Designing a nanobody against a DUF479 domain-containing protein

The target, a DUF479 domain-containing protein from Bacteroidota: MNYLAHAYLSGKDEGILIGNFIADAVKGKGMNDYSDGIRRGSILHRFIDEYTDNHPLHRASRAKLHKRYGHYSGVLIDIYYDHFLAKNWLTYSDVPLVEFTNWLYLNLENNTSILPERINYMLKYMIPQNWLLNYAHLEGIGRVLKGMASRAKFESHMEHGVEELELYYDEFEKEFSDFFPQLEDFVKQKLPAIS

The starting nanobody, numbered sequentially rather than by an antibody scheme: QVQLVESGGGLVQAGGSLRLSCAASGRTFDLPSTGWFRQAPGKEREFVAAIIWNQSSTYYADSVKGRFTISRDNAKNTVYLQMNSLKPEDTAVYYCAAQPMFMRVSLPEHYDYWGQGTQVTVSS

A model of the two together, with the target as the first chain:
Amino acid sequence: MNYLAHAYLSGKDEGILIGNFIADAVKGKGMNDYSDGIRRGSILHRFIDEYTDNHPLHRASRAKLHKRYGHYSGVLIDIYYDHFLAKNWLTYSDVPLVEFTNWLYLNLENNTSILPERINYMLKYMIPQNWLLNYAHLEGIGRVLKGMASRAKFESHMEHGVEELELYYDEFEKEFSDFFPQLEDFVKQKLPAIS
Amino acid sequence: QVQLVESGGGLVQAGGSLRLSCAASGRTFDLPSTGWFRQAPGKEREFVAAIIWNQSSTYYADSVKGRFTISRDNAKNTVYLQMNSLKPEDTAVYYCAAQPMFMRVSLPEHYDYWGQGTQVTVSS
């Protein structure tokens, strides 16, 4: 899953939220420099990604992209699933998406002194441009994919990823809608254990 | 572990008022939402009201809108349900509940923490 889903699945606990949000930017033993709450958030991040990557529906989604995008297929599907979460937000939450994203950005801004430099750099663009709200729109997804393609270590073709999203749109939305409630139930079972 | 304890139930005449309290205690991470549900004998548990962590985000079942008000006292970690203009059909066991994520508030299956309930009886 991508930033929006990870933030949603973290609940209201600040430590879990921050740790889950920054987990990919902190490598190896670097997480040991953080509080217990933030470390627990990084554990939740790993549980979400492991569950997602091993789920049959996420595999079915990735298989549609493998020929063109290879090892970037997983990244694309994670972005597509965050698109469907944002687009269908009121199916999953009664808090308006704009209020949720503003609350998330406030929590991140209040923690800039402890966030990795890479995360603080990203937030300079994410927050003013409200990337996570714009995940609900294909144009917003297209901008995110262009940015990711420009930073990819290898040629990824991800700047074209909106084409595949549109081509398989109904199939990806069905796969997401069947998958995401199962992920929600899995996370609800894990939250007490990591608290 | 979160514990929820309801109080303030009792017997009241139709047209009267009661205030229910839900006190949260125990080892915690912050919980996004607290809700009230009720169950009359022989009926399914139904949604009454919910409040999300900011006090301006409140939700009500149509049957209680304009009569019931949910509020939160953050200092006491307590949620209140002010019930006005009570009717005999409001008679039920009232349950406080809390959910771990910012989920839809009207569905009982989205709540993982539940109190034991408090009886409200409205006589005609």

Every structure and binding effect here is computed, not measured.

Q: What does V105A+S106D, in the binder's CDR3, do to the starting design?

A: Computed binding goes down sharply, and no reliable pose emerges. Binder Val105 originally makes a backbone hydrogen bond to target Asp94, which Ser106 grazes. A new negative charge near Asp94 may be repelled, though the swaps cannot be separated. The start remains the working design.

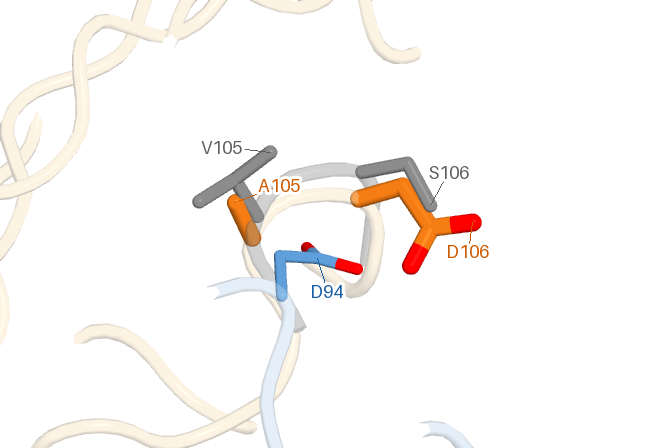
V105A+S106D near target Asp94, with old side chains gray, new ones orange and target residues blue. Here and below, any dashes link polar atoms that lie close in one sampled model; some don't hold up in repeat predictions, and the text doesn't count them.

Q: How does N54S+P100G, spanning CDR2 and CDR3, fare?

A: It is predicted to be very harmful, leaving the placement uncertain. In the working design, binder Asn54 only brushes target Glu99, while Pro100 rests against target Lys188. Glycine could remove that contact and loosen the loop, but either swap may contribute.

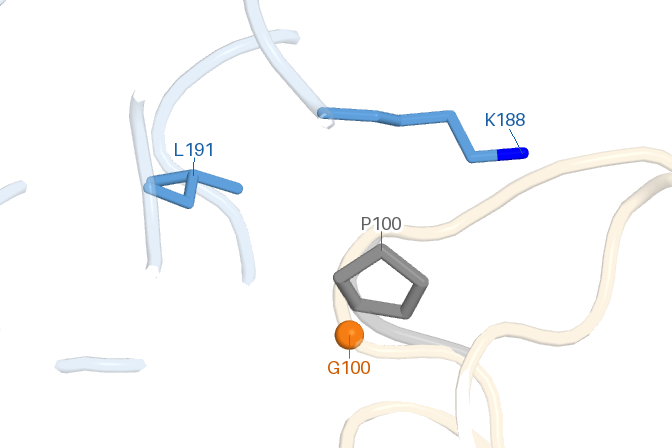
P100G overlaid on the working design's pose, with target Lys188 and Leu191.

Q: What follows from F29N+D30L in CDR1, together with S106L?

A: Predicted affinity decreases greatly, with no dependable complex. The variant gives up the binder's Phe29 ring, which lies against target Ser195, and Asp30, which forms a salt bridge with target Lys12. It also enlarges the side chain beside target Asp94. Any of these could matter.

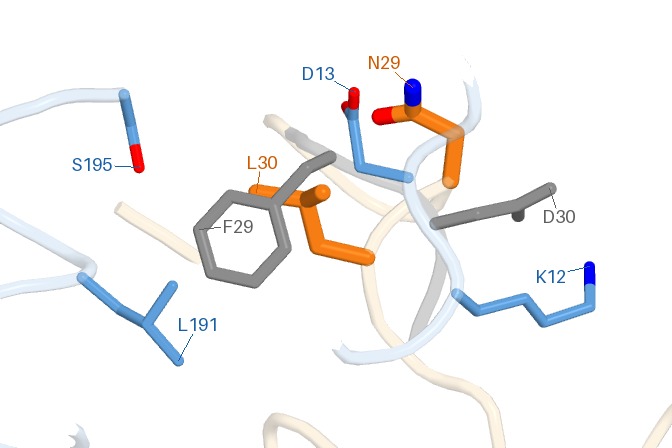
D30L and F29N overlaid on the working design's pose, with target Lys12, Asp13, Leu191 and Ser195.

Q: What happens with F102V alone, in CDR3?

A: The modelled interface deteriorates severely, and the pose becomes unreliable. Binder Phe102 nestles among target Lys12, Val95, Phe100 and Trp103, with its backbone hydrogen-bonded to Ser93. Valine is also hydrophobic, but probably too short to fill this partly aromatic pocket.

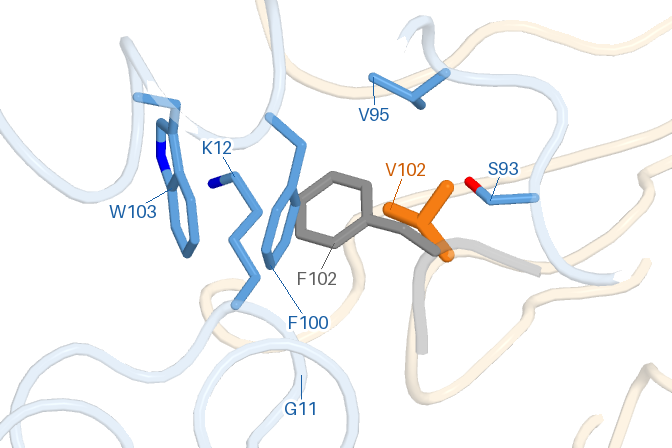
F102V overlaid on the working design's pose, with target Lys12, Ser93, Val95, Phe100 and Trp103.

Q: And F102Y+S106T?

A: Predicted binding is greatly reduced, again without a trustworthy pose. Tyrosine adds a hydroxyl to the ring facing target Phe100 and Trp103, and threonine adds a methyl near target Asp94. Both are modest changes, and the original contacts do not explain so large a loss.

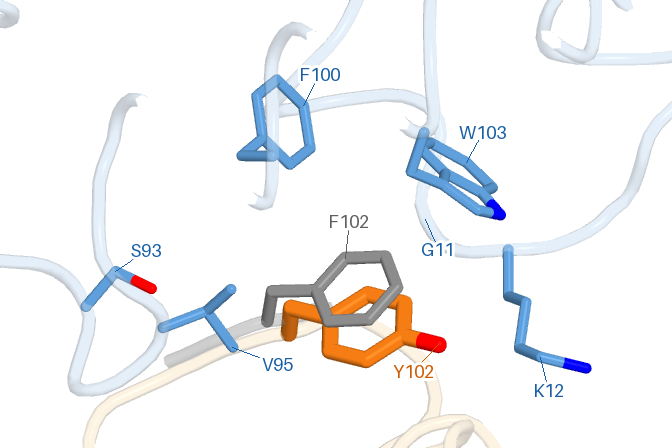
F102Y overlaid on the working design's pose, with target Lys12, Val95, Phe100 and Trp103.

Q: What is the effect of R104K, in CDR3?

A: Predicted affinity increases. Like arginine, binder Lys104 lies along target Thr91 to Asp94, pairs backbones with Tyr92 and forms a salt bridge with Asp94. It adds a hydrogen bond to the backbone of target Leu90, suggesting that its compact charged tip suits this helix end. This becomes the working design.

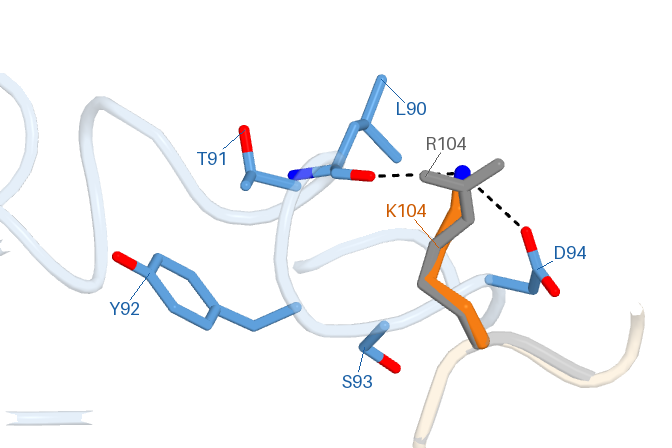
R104K with target Leu90, Thr91, Tyr92, Ser93 and Asp94.

Q: How does I52R+P100S compare?

A: Computed binding goes down. In CDR2, binder Arg52 still touches target Val95, but Ser100 lacks proline's packing on target Lys188 and Leu191. The binder also loses contacts from Pro32 to target Gly11 and Met103 to target Lys188, plus Tyr59's hydrogen bond to target Asp94. The pair is dropped.

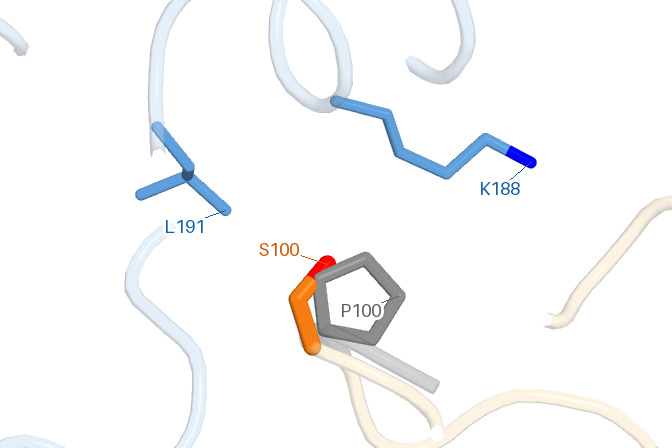
P100S with target Lys188 and Leu191.

Q: What does I52R do by itself?

A: It is predicted to be very harmful. Binder Arg52 keeps the contact with target Val95 and gains a salt bridge to Glu99, yet two hydrogen bonds to the target backbone disappear: binder Tyr59 to Asp94, and binder Lys104 to Tyr92. The long side chain seems to disturb neighbouring contacts worth more than its new charge pair.

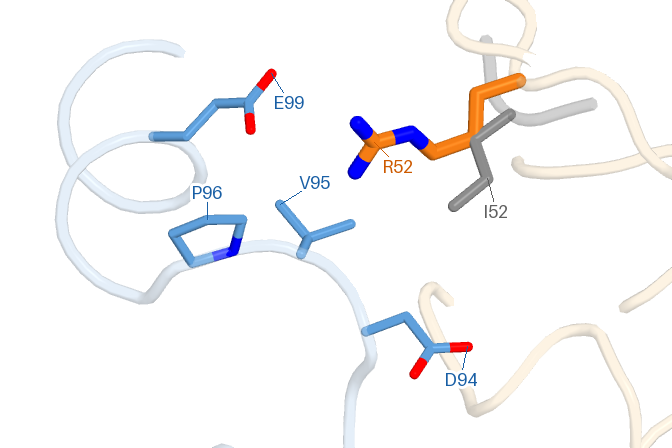
I52R with target Asp94, Val95, Pro96 and Glu99.

Q: What comes of D30S+I52R+N54D?

A: The modelled interface deteriorates badly, with no credible placement. Ser30 removes the binder's salt bridge to target Lys12, and Asp54 puts a charge where asparagine has no stable contact. Arg52, beside target Val95, is unfavorable alone and could account for much of the loss.

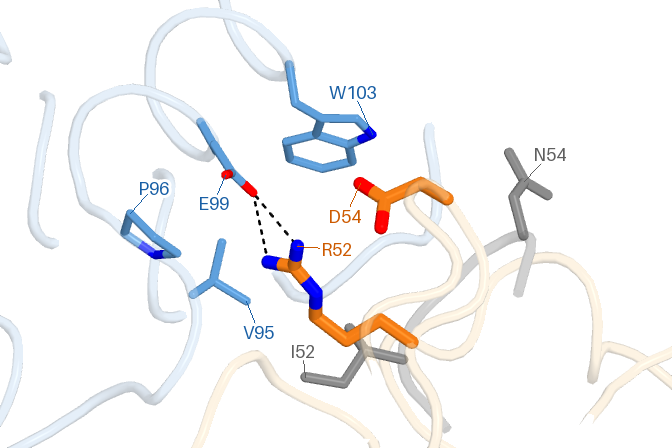
I52R and N54D with target Val95, Pro96, Glu99 and Trp103.

Q: What about P32A+M101F, in CDR1 and CDR3?

A: Predicted binding is improved. Binder Ala32 keeps target Lys12 but releases Gly11. Met101 touches target Leu9, Glu184, Val187 and Lys188, whereas Phe101 settles on Lys188 and Leu191. The binder backbone gains hydrogen bonds to target Lys12 from Phe29 and Pro100, and Asn54 gains one to target Glu99.

These apparently outweigh losing binder Asp30's salt bridge and the packing of Pro100 on target Lys188 and Phe102 on target Val95. Neither swap can take sole credit, and both enter the working design.

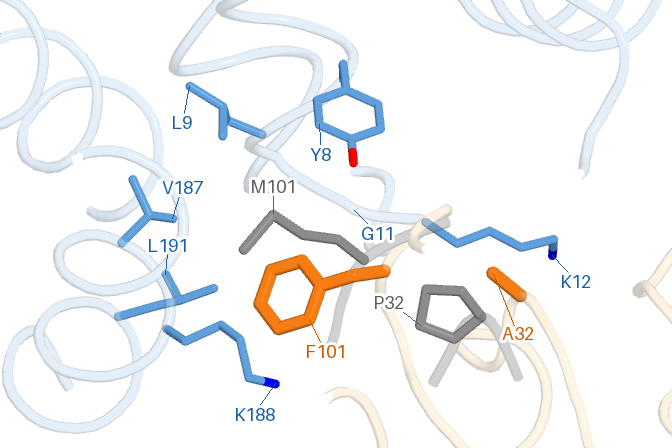
M101F and P32A with target Gly11, Lys12, Val187, Lys188 and Leu191.

Q: What does P100S do alone on this background?

A: Predicted binding is essentially unchanged. Binder residue 100 now meets target Lys12 through a backbone-to-backbone hydrogen bond, which serine preserves, so the proline ring appears dispensable here. The working design keeps Pro100.

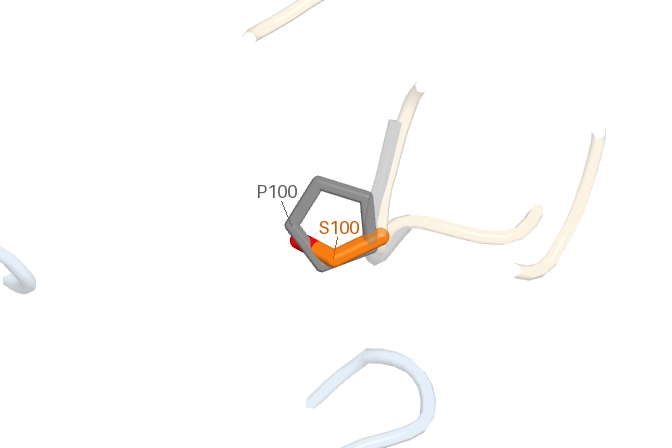
P100S, with no target residue near enough to be drawn.

Q: How does L31Y+S57Y+F102L turn out?

A: Predicted affinity decreases steeply. Binder Tyr31, like leucine, hardly reaches target Lys12, while Tyr57 gains packing on target Pro96 and Glu99. Leu102 retains target Phe100 and the Ser93 bond but loses Tyr8, Gly11, Lys12 and Trp103. Binder Phe29 and Asn54 lose their hydrogen bonds, although residues 100 and 101 gain packing. An underfilled pocket is a plausible cause, consistent with F102V.

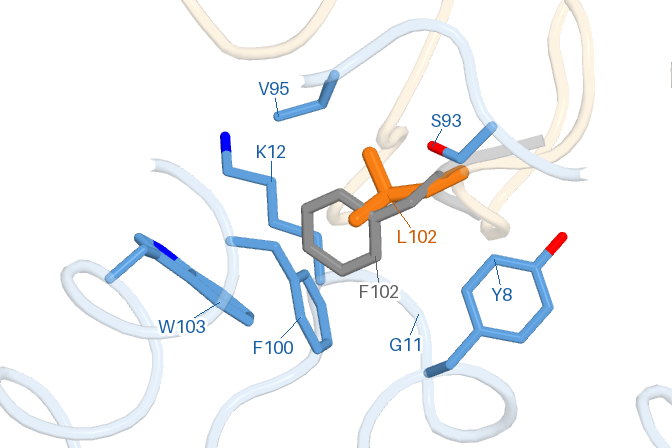
F102L with target Tyr8, Gly11, Lys12, Phe100 and Trp103.

Q: What is the result of A32V+F102Y?

A: The pair is predicted to be harmless, with no clear gain, and is not kept. Binder Val32 still touches target Lys12. Tyr102 holds most of phenylalanine's contacts, exchanging target Gly11 for Val95. Binder Gln55 replaces Asn54 in bonding to target Glu99, while Trp53 loses some packing. Tyrosine can therefore fit, so the loss with F102Y+S106T may reflect Thr106 or the earlier background.

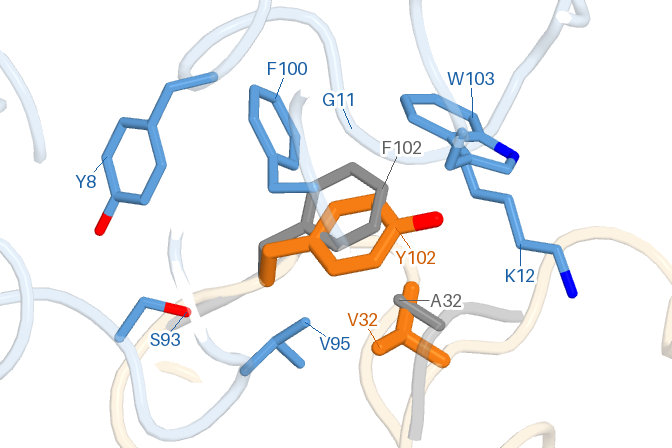
F102Y and A32V with target Tyr8, Lys12, Val95, Phe100 and Trp103.

Q: How does D30S+P100S+H110N perform?

A: Computed binding goes up. Binder Asp30 now sits near target Asp13, and serine keeps that contact without the like charge. Ser100 retains the backbone bond to target Lys12. In CDR3, Asn110 hydrogen-bonds to target Lys188, which His110 reaches through its backbone, and Phe101 adds packing on target Val187. Since P100S alone is neutral, the other swaps probably supply the gain. All three join the working design.

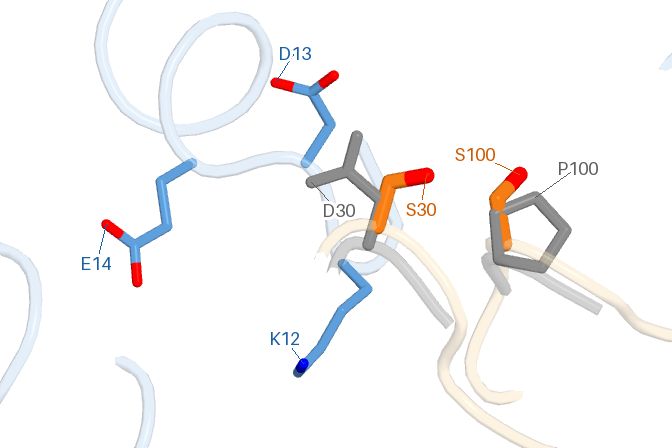
D30S and P100S with target Lys12, Asp13 and Glu14.

Q: What does L31E+F102T+V105K bring?

A: Predicted binding is drastically reduced, and no convincing pose remains. Charges replace binder Leu31, at the fringe of target Lys12, and Val105, whose backbone bonds to target Asp94. Small, polar Thr102 probably cannot replace the ring against target Phe100 and Trp103, though its effect is not isolated.

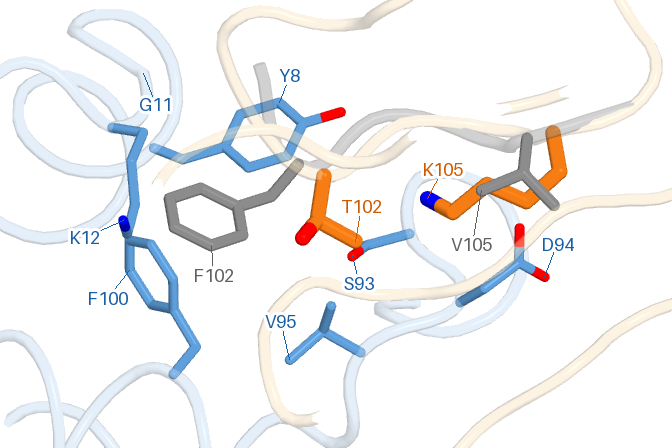
F102T and V105K overlaid on the working design's pose, with target Lys12, Ser93, Asp94 and Phe100.

Q: What happens with F29L+Y59L+S100K, one swap in each CDR?

A: Computed binding stays about level. Binder Leu29 and Lys100 preserve the backbone bonds to target Lys12, which suggests some freedom in their side chains. Leu59 still lies against target Asp94 but lacks tyrosine's hydrogen bond, at no evident net cost. The working design is unchanged.

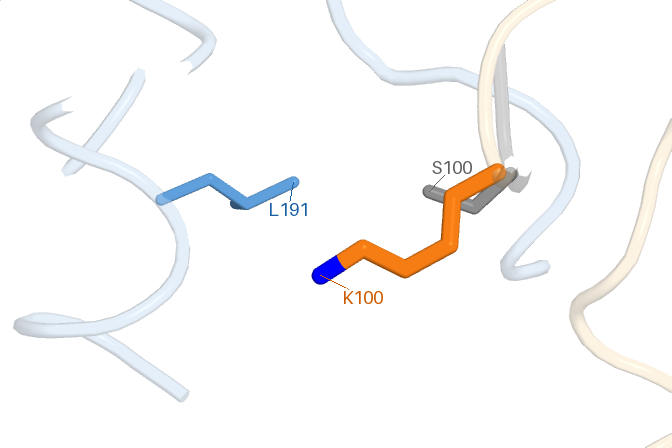
S100K with target Leu191.

Q: What is the effect of R27L+F101L, in CDR1 and CDR3?

A: The modelled interface deteriorates greatly. Binder Leu27 loses arginine's salt bridge to target Asp13, though it also removes a like charge near target Arg40. Leu101 keeps target Leu9, Lys188 and Leu191 but loses Val187. Hydrogen bonds from binder Phe29 and Ser100 to target Lys12, and from Asn110 to target Lys188, also vanish. Either swap could be unsettling both sites, and neither is kept.

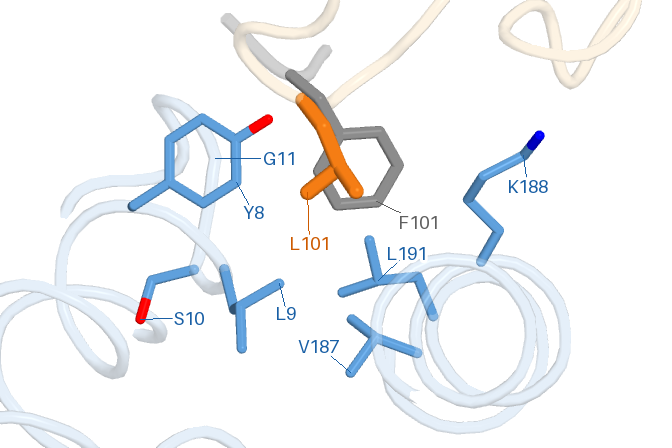
F101L with target Leu9, Val187, Lys188 and Leu191.

The best design overall carries D30S+P32A+P100S+M101F+R104K+H110N, with a confidently modelled interface and predicted binding far better than the start.

Its sequence: QVQLVESGGGLVQAGGSLRLSCAASGRTFSLASTGWFRQAPGKEREFVAAIIWNQSSTYYADSVKGRFTISRDNAKNTVYLQMNSLKPEDTAVYYCAAQSFFMKVSLPENYDYWGQGTQVTVSS

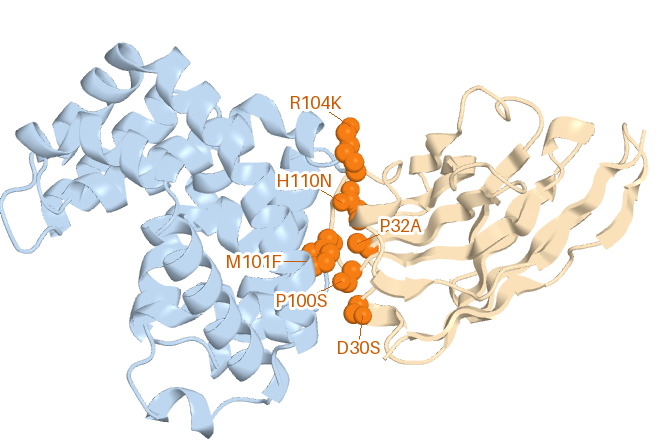
The final complex, with the target pale blue, the binder pale orange and side chains that differ from the start as orange spheres.

The predictions favor an interface centred on CDR3. Binder position 102 needs an aromatic ring against target Phe100 and Trp103: phenylalanine, or tyrosine in a suitable background. Position 104 does better with lysine than arginine, reaching both target Asp94 and the Leu90 backbone. Phenylalanine at 101 covers target Leu9, Val187, Lys188 and Leu191, with Asn110 also bonding to Lys188, though both arrive alongside other swaps.

Around that core, the models favor Ile52 against target Val95 and, with less direct evidence, Arg27 and an uncharged residue 30 beside target Asp13. Binder positions 29 and 100 bond to target Lys12 through their backbones and tolerate some side-chain variety.

The predictions argue against non-aromatic residues at binder position 102 and arginine at 52, despite the salt bridge it can form. Binder Val105 and Ser106, beside target Asp94, also warrant caution: every variant altering either loses much predicted binding, although neither position is tested alone.